The starting design was a 79-residue minibinder against S-formylglutathione hydrolase from Teladorsagia circumcincta.

Target sequence: MGGHGAIAVGLKHPDLFKSISAFAPICHPINSKWGQKALKKYLGIDTKTWEQYDSSLLLKTYNGPSRKILIDQGASDEFLSDGQLQPESLKSTGSVTVEVRTQPEYDHSYYFVATFIGDHFKFHAATLKPQNL

Starting design: QLYNVNPDFGIPFVPRDEDGIIKLALDLPPDPDEPPVSKLYVFIAKSVEELKELIRENLPEKDKEFVLEQIDKNPEYFQ

The predicted pose of the binder on its target:
């Protein structure tokens, strides 16, 4: 639940986090084997409590200020092909713009993150200083 | 190849707010053989130097070196 946690926290606390980005997040953990295993371990078996920690569901019910989410996803990522990440579940709404960038020839690695992390820093800086775009 | 680790690494924030405060949340990967439940670190700092000290003090060694390197390689976004 790496990048998933960042998205969930950012959506739950718009007063603290003005922008959100993630690399290869688990986007719909309620509907993935790894996500269900993690949610059960940390929240127990009551699946109603899981909904408060699922980024795709939090996005659908978000009613705060408008915001943007930037996601980079490696096209050769083995967890993506195994169906664990499900970035298609994070669809833009009227108040939240979600940009999923699928990066060809990248896998699930820090090399992938290092390649694109500068774009994420630029993205976050632009939220506070728009003229730096 | 720089790194071969699980990078479900989230960066929800790096900007200075209106008071010049840096807030950085890092959602770091768990051990490879466990469910992908991450450790979330939230750093609140008045300067890049303070942010780096907080990272050095609190992140695991492998993650801190990567994060510090990315900050150093992108100084224009931490001004």
């Amino acid at each position: 639940m790496g990048g998933h946690g960042a998205i969930a926290v950012g959506l739950k606390h718009p007063d603290l986090f003005k922008s959100i980005s993630a690399f290869a997040p688990i986007c719909h953990p309620i509907n993935s084997k790894w996500g269900q295993k993690a949610l059960k371990k940390y929240l127990g078996i009551d699946t109603k409590t899981w909904e408060q920690y699922d980024s795709s569901l939090l996005l659908k019910t978000y009613n705060g200020p408008s915001r943007k989410i930037l996601i980079d996803q490696g096209a050769s990522d083995e967890f993506l092909s195994d169906g664990q990440l499900q970035p298609e579940s994070l669809k833009s709404t009227g108040s939240v713009t979600v940009e999923v960038r699928t990066q060809p020839e990248y896998d699930h690695s820090y090399y992938f993150v290092a390649t694109f992390i500068g774009d994420h820093f630029k993205f976050h800086a632009a939220t506070l200083k728009p003229q730096n775009l | 190849q720089l790194y071969n680790v699980n990078p479900d690494f989230g960066i929800p924030f790096v900007p200075r707010d209106e008071d010049g405060i840096i807030k950085l949340a890092l959602d770091l990967p768990p051990d490879p053989d466990e469910p992908p439940v991450s450790k979330l670190y939230v750093f609140i700092a008045k300067s890049v130097e303070e942010l780096k000290e907080l990272i050095r003090e609190n992140l695991p060694e492998k993650d801190k070196e990567f994060v510090l390197e990315q900050i150093d390689k992108n100084p224009e976004y931490f001004q």

The binder's first strand paired with a target strand, with backbone hydrogen bonds from Phe9 and Ile11 to target Phe23 and Ser21. Its second helix and the following loop laid Phe66, Gln70, Asn74, Tyr77 and Phe78 along a largely hydrophobic helical surface running from target Tyr110 to Ala125. All structures and effects on binding described here came from computational prediction, and none was measured in a laboratory. Each mutant carried substitutions in the running best, initially the starting design.

## Mutant 1: position 7

Leucine in place of Pro7 left predicted affinity about the same. The loop proline had rested against target His108, Ser109, Tyr110 and Val113, whereas leucine found no stable partner and the binder shifted. The contacts did not explain why this loss was tolerated.

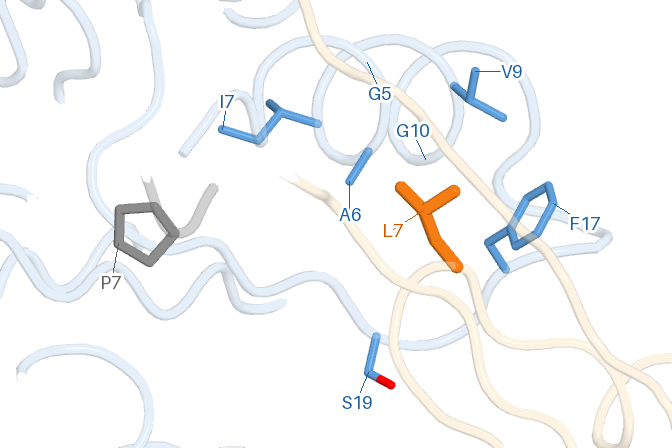
Leucine (orange) in place of Pro7 (gray), with the old binder overlaid on the new pose, near target Ala6, Val9 and Phe17 (blue). The close-ups each come from a single predicted structure, whose polar contacts are dashed; the text counts only contacts that most of the models share.

## Mutant 2: positions 12 and 37

With leucine in place of Pro12 and isoleucine in place of Val37, the design was predicted to bind better and became the running best. In the first strand, proline had reached only target Ala6, while leucine also met Val9, Phe17 and Ile20. Binder loop position 37 stayed against target Tyr42. Covering the hydrophobic patch or freeing the strand of a proline may have helped, although neither substitution was tested alone.

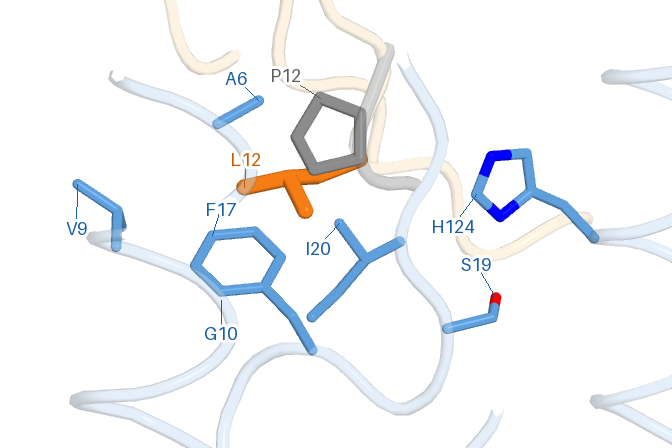
Leucine in place of Pro12, with target Ala6, Val9, Phe17 and Ile20.

## Mutant 3: position 7

Lysine in place of Pro7 was neither favored nor disfavored by the calculation. Proline now lay against target Ala24 and His108, and lysine only brushed His108 and Tyr110, suggesting that the proline's packing contributed little.

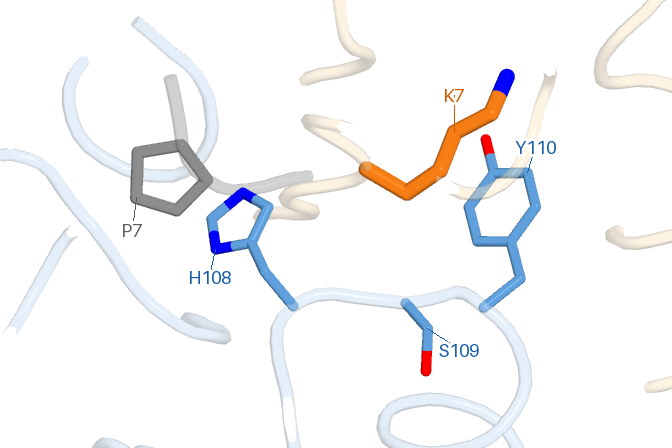
Lysine in place of Pro7, with the old binder overlaid on the new pose, beside target His108, Ser109 and Tyr110.

## Mutant 4: positions 14, 17 and 78

A mutant with isoleucine in place of Val14, glutamine in place of Asp17 and serine in place of Phe78 underperformed in silico. It could not be placed reliably on the target. Previously, strand residue Val14 had grazed target Leu16 and Leu128, binder Asp17 had lacked a steady partner, and binder Phe78 had leaned on target Phe121. Losing that aromatic contact was a plausible but unproven cause.

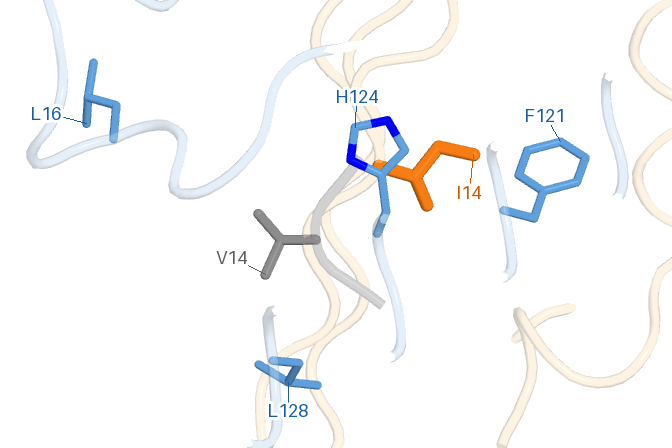
Isoleucine in place of Val14, overlaid on the earlier pose, near target Leu16 and Leu128.

## Mutant 5: positions 12 and 63

Alanine in place of Leu12, with glutamate in place of Asp63, made little difference to predicted binding. Alanine kept only target Phe17 of the hydrophobic patch. The second helix's hydrogen bond from position 63 to target Tyr110 was lost, as was that from binder Ile11 to target His124. This tolerance suggested that bulk at position 12 mattered less than the absence of proline.

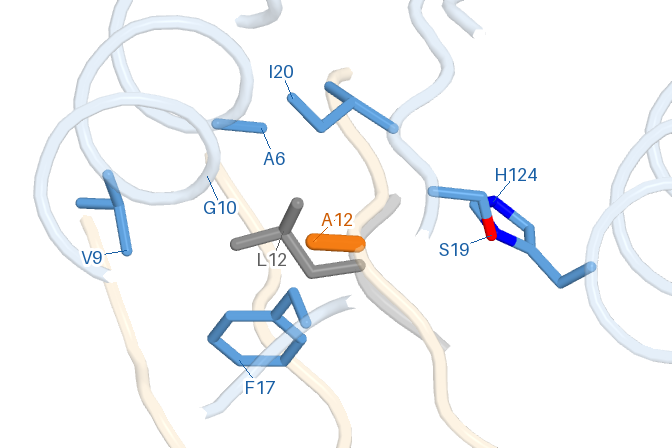
Alanine in place of Leu12, with target Ala6, Val9, Phe17 and Ile20.

## Mutant 6: positions 10 and 74

With alanine in place of Gly10 and glutamine in place of Asn74, predicted affinity fell. Alanine pressed on target Gly3 and Ala22, which glycine had only skimmed, and the loop glutamine reached target Gly118 as well as Phe121. These added contacts did not explain the decline, though a methyl group may have crowded the paired strands.

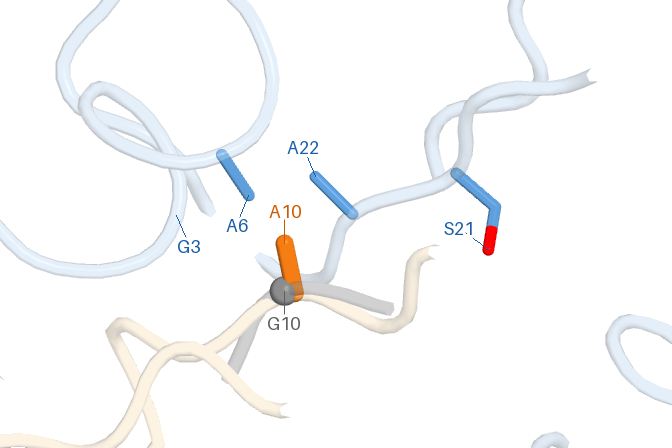
Alanine in place of Gly10, with target Gly3, Ala6, Ser21 and Ala22.

## Mutant 7: position 25

Leucine in place of Ala25 performed about equally in silico. Both side chains met target Phe17 from the second strand, and the larger one found no additional partner.

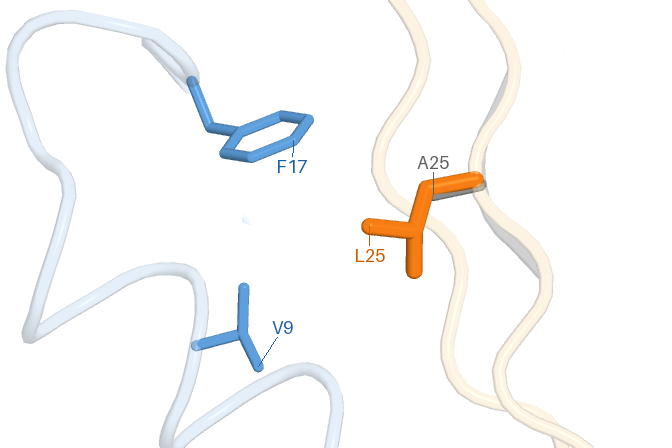
Leucine in place of Ala25, near target Val9 and Phe17.

## Mutant 8: positions 9, 15 and 70

Methionine in place of Phe9, aspartate in place of Pro15 and threonine in place of Gln70 were together strongly disfavored by the calculation. No dependable pose emerged. The phenylalanine had nestled among target Phe23, Tyr110, Val113 and Ile117, the proline against target His124, Ala125 and Leu128, and the glutamine against target Ala114 and Ile117. Disturbing these largely nonpolar sites together, one with a charge, probably cost too much packing.

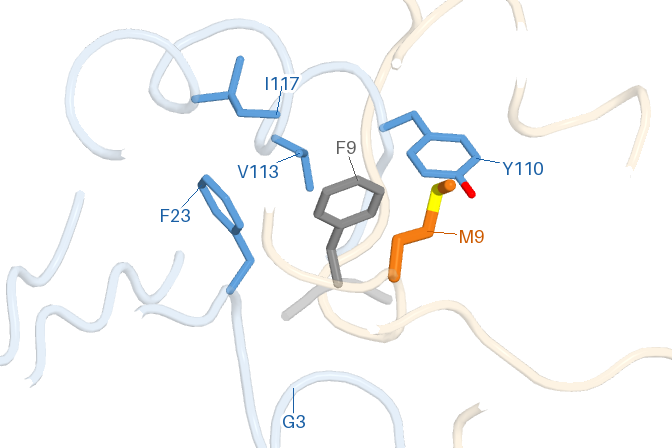
Methionine in place of Phe9, overlaid on the earlier pose, with target Phe23, Tyr110, Val113 and Ile117.

## Mutant 9: positions 6 and 7

Phenylalanine in place of Asn6 and valine in place of Pro7 left the design about as likely to bind, by the model. Where asparagine had made only glancing contacts, phenylalanine reached target Trp34 and Phe79. Valine lay along target His108 to Tyr110, its backbone hydrogen bonding to His108. Why these gains brought no advantage was unclear, and neither substitution was kept.

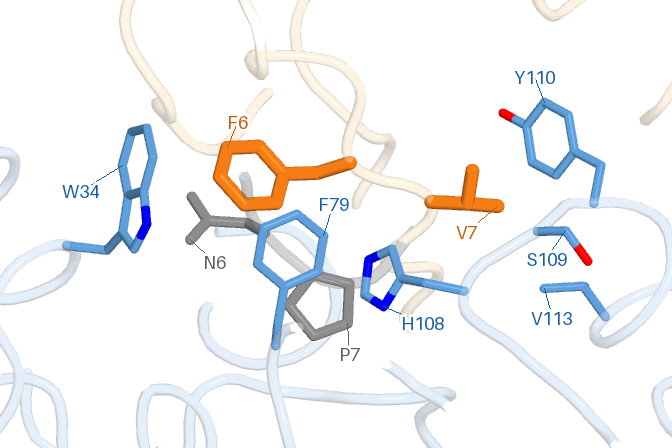
Valine in place of Pro7 and phenylalanine in place of Asn6, with the old binder overlaid on the new pose, near target Trp34, Phe79 and His108.

## Mutant 10: positions 12 and 27

With isoleucine in place of Leu12 and alanine in place of Asp27, predicted affinity held roughly steady. Isoleucine retained target Ala6 and Phe17. In the second strand, alanine gave up hydrogen bonds to the backbone of target Gly5 and Ala6, perhaps offset by a new one from binder Ser38 to target Gly2.

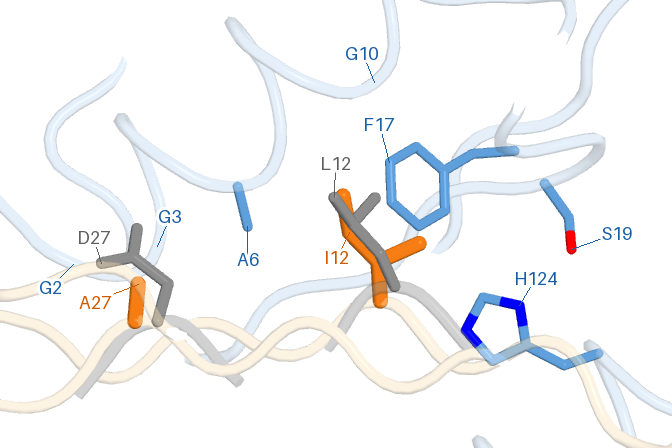
Isoleucine in place of Leu12 and alanine in place of Asp27, with target Gly2, Ala6 and Phe17.

## Mutant 11: positions 8 and 34

Serine in place of Asp8 and aspartate in place of Glu34 together outperformed the running best in silico, and both loop substitutions were carried forward. The old Asp8 had made only light contacts, whereas serine sat against target Gly2 and hydrogen bonded to the backbone of target Ala24. Position 34, previously free, just reached target Tyr42. A small, neutral hydroxyl group may have fitted better beside the target backbone, but its effect was not isolated.

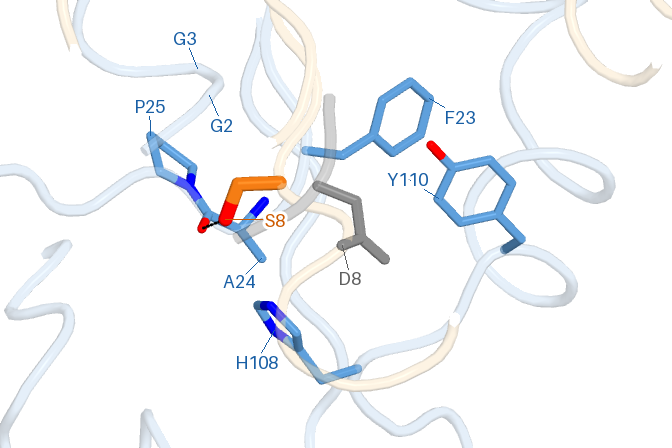
Serine in place of Asp8, with target Gly2, Ala24 and His108.

## Mutant 12: positions 9, 11 and 66

The mutant carrying tyrosine in place of Phe9, threonine in place of Ile11 and valine in place of Phe66 was predicted to bind far worse. Its position on the target was uncertain. The original strand residues had covered target Phe23, Val113 and Ile117, and the helix phenylalanine had covered target Tyr110, Val113 and Ala114. Adding hydroxyl groups while removing a ring likely suited this hydrophobic surface poorly.

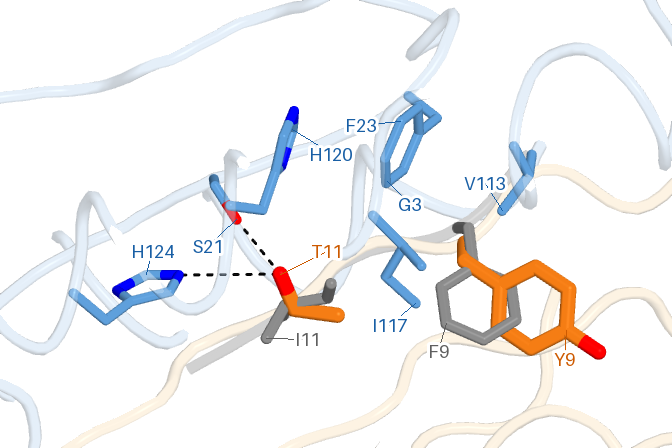
Threonine in place of Ile11 and tyrosine in place of Phe9, with target Ser21, Phe23, Val113 and Ile117.

## Mutant 13: positions 9, 36 and 63

With leucine in place of Phe9, phenylalanine in place of Pro36 and glutamate in place of Asp63, predicted affinity rose, giving a new running best. Leucine preserved the backbone bond and packing with target Phe23 but lost Val113. The loop proline had scarcely reached target Met1, whereas phenylalanine formed a backbone hydrogen bond with it and lay against target Trp34 and Ala38. Glutamate maintained the hydrogen bond to target Tyr110, which binder Lys62 now also touched. The new loop contacts offered the clearest explanation, though credit could not be apportioned.

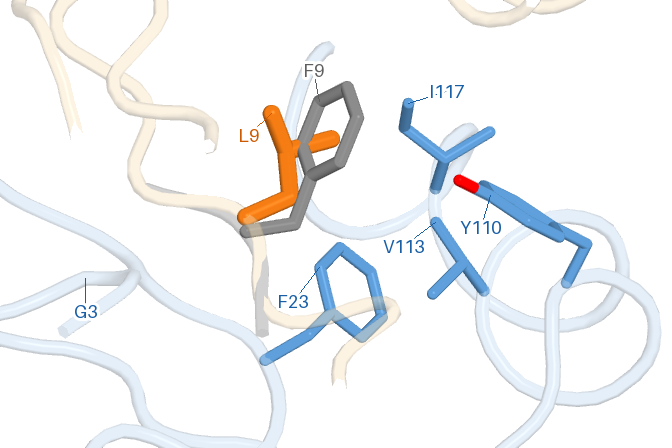
Leucine in place of Phe9, with target Phe23, Val113 and Ile117.

## Mutant 14: positions 6, 12 and 36

Leucine in place of Asn6, with proline in place of both Leu12 and Phe36, made the design far less likely to bind, by the model. The pose moved, and although the new leucine met target Tyr110, position 12 kept only target Ala6 and position 36 only target Trp34. Hydrogen bonds to target Met1 and Tyr42 vanished, as did binder Leu9's packing on target Phe23. Proline's rigid backbone and missing amide hydrogen may have been responsible.

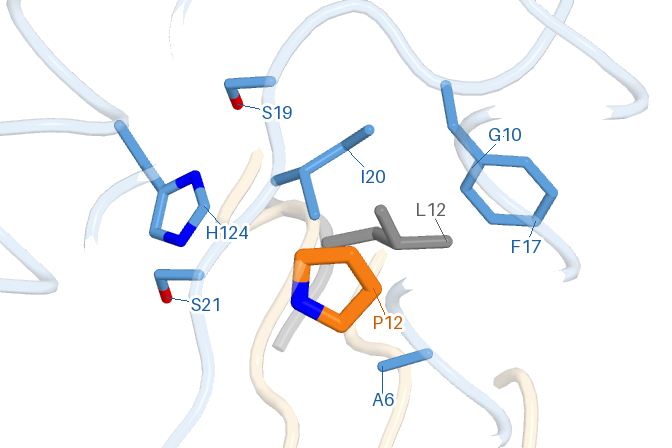
Proline in place of Leu12, with target Ala6, Phe17 and Ile20.

## Mutant 15: positions 5, 14 and 25

With proline in place of Val5, leucine in place of Val14 and glycine in place of Ala25, predicted affinity fell sharply. Loop position 5 lost target Phe79, position 14 kept target Phe17 but lost Leu128, and glycine had no steady contact. Binder Phe13 and Pro15 also lost packing against the target helix, although Ile11 and Gln70 gained some. A stiffer loop and a more flexible second strand may both have contributed.

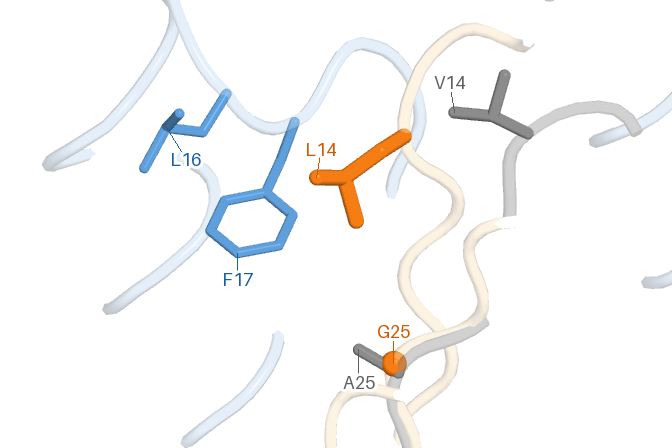
Leucine in place of Val14 and glycine in place of Ala25, with the old binder overlaid on the new pose, near target Leu16 and Phe17.

## Mutant 16: positions 13 and 38

The combination of aspartate in place of Phe13 and lysine in place of Ser38 underperformed badly in silico. The strand phenylalanine had covered target Phe121 and His124; aspartate instead touched target Phe17 and Leu128 and hydrogen bonded to Lys18 and Ser19. Lysine lost serine's hold on target Met1, and neighboring binder Asp34 and Phe36 lost their hydrogen bonds. The new polar contacts apparently could not replace aromatic packing and an anchored loop.

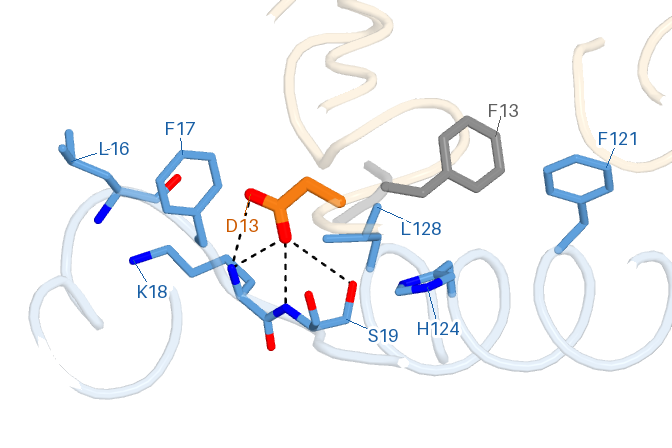
Aspartate in place of Phe13, with target Lys18, Ser19, Phe121 and His124.

## Mutant 17: position 7

Valine in place of Pro7 was favored by the calculation and was retained. Proline had rested on target Ser109 and Tyr110; valine kept Tyr110 and paired its backbone with target His108. Binder Leu2 and Tyr3 engaged target Tyr110 and Tyr111, while binder Asp27, Lys62 and Glu63 lost contacts. Valine's free amide and preference for extended backbones may have aligned this segment. Context probably mattered, since leucine, lysine and valine (then alongside Phe6) had brought no gain in earlier backgrounds.

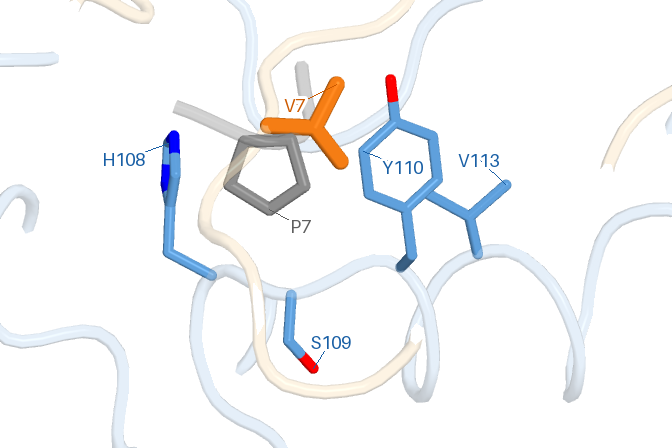
Valine in place of Pro7, with target His108, Ser109 and Tyr110.

## The resulting design

Mutant 17 was the overall best, with a confidently modelled interface, and was predicted to bind far better than the starting design. It had acquired Val7, Ser8, Leu9, Leu12, Asp34, Phe36, Ile37 and Glu63.

Final design: QLYNVNVSLGILFVPRDEDGIIKLALDLPPDPDDPFISKLYVFIAKSVEELKELIRENLPEKEKEFVLEQIDKNPEYFQ

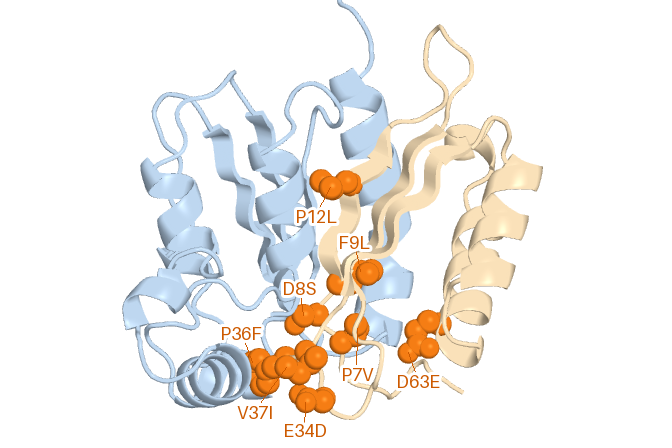
The final complex, with the target pale blue, the binder pale orange and side chains that differ from the start as orange spheres.

Overall, the predictions favored an extended binder segment whose backbone, at positions 3, 5, 7, 9 and 11, paired with target Tyr111, Tyr110, His108, Phe23 and Ser21. Around it they favored nonpolar side chains: Leu9 and Ile11 over target Phe23, Leu12 by target Phe17 (where alanine and isoleucine were tolerated), and Phe13, Pro15, Phe66 and Phe78 along the helical surface. The preferred designs also placed an aromatic residue at position 36 against target Trp34, and small hydrogen-bonding serines at 8 and 38 beside the target backbone.

The calculation disfavored mutants that put polar or charged groups at the hydrophobic positions, proline at 5, 12 or 36, alanine at 10, glycine at 25 or lysine at 38. Each of these came with other substitutions, so the individual warnings remained inferences.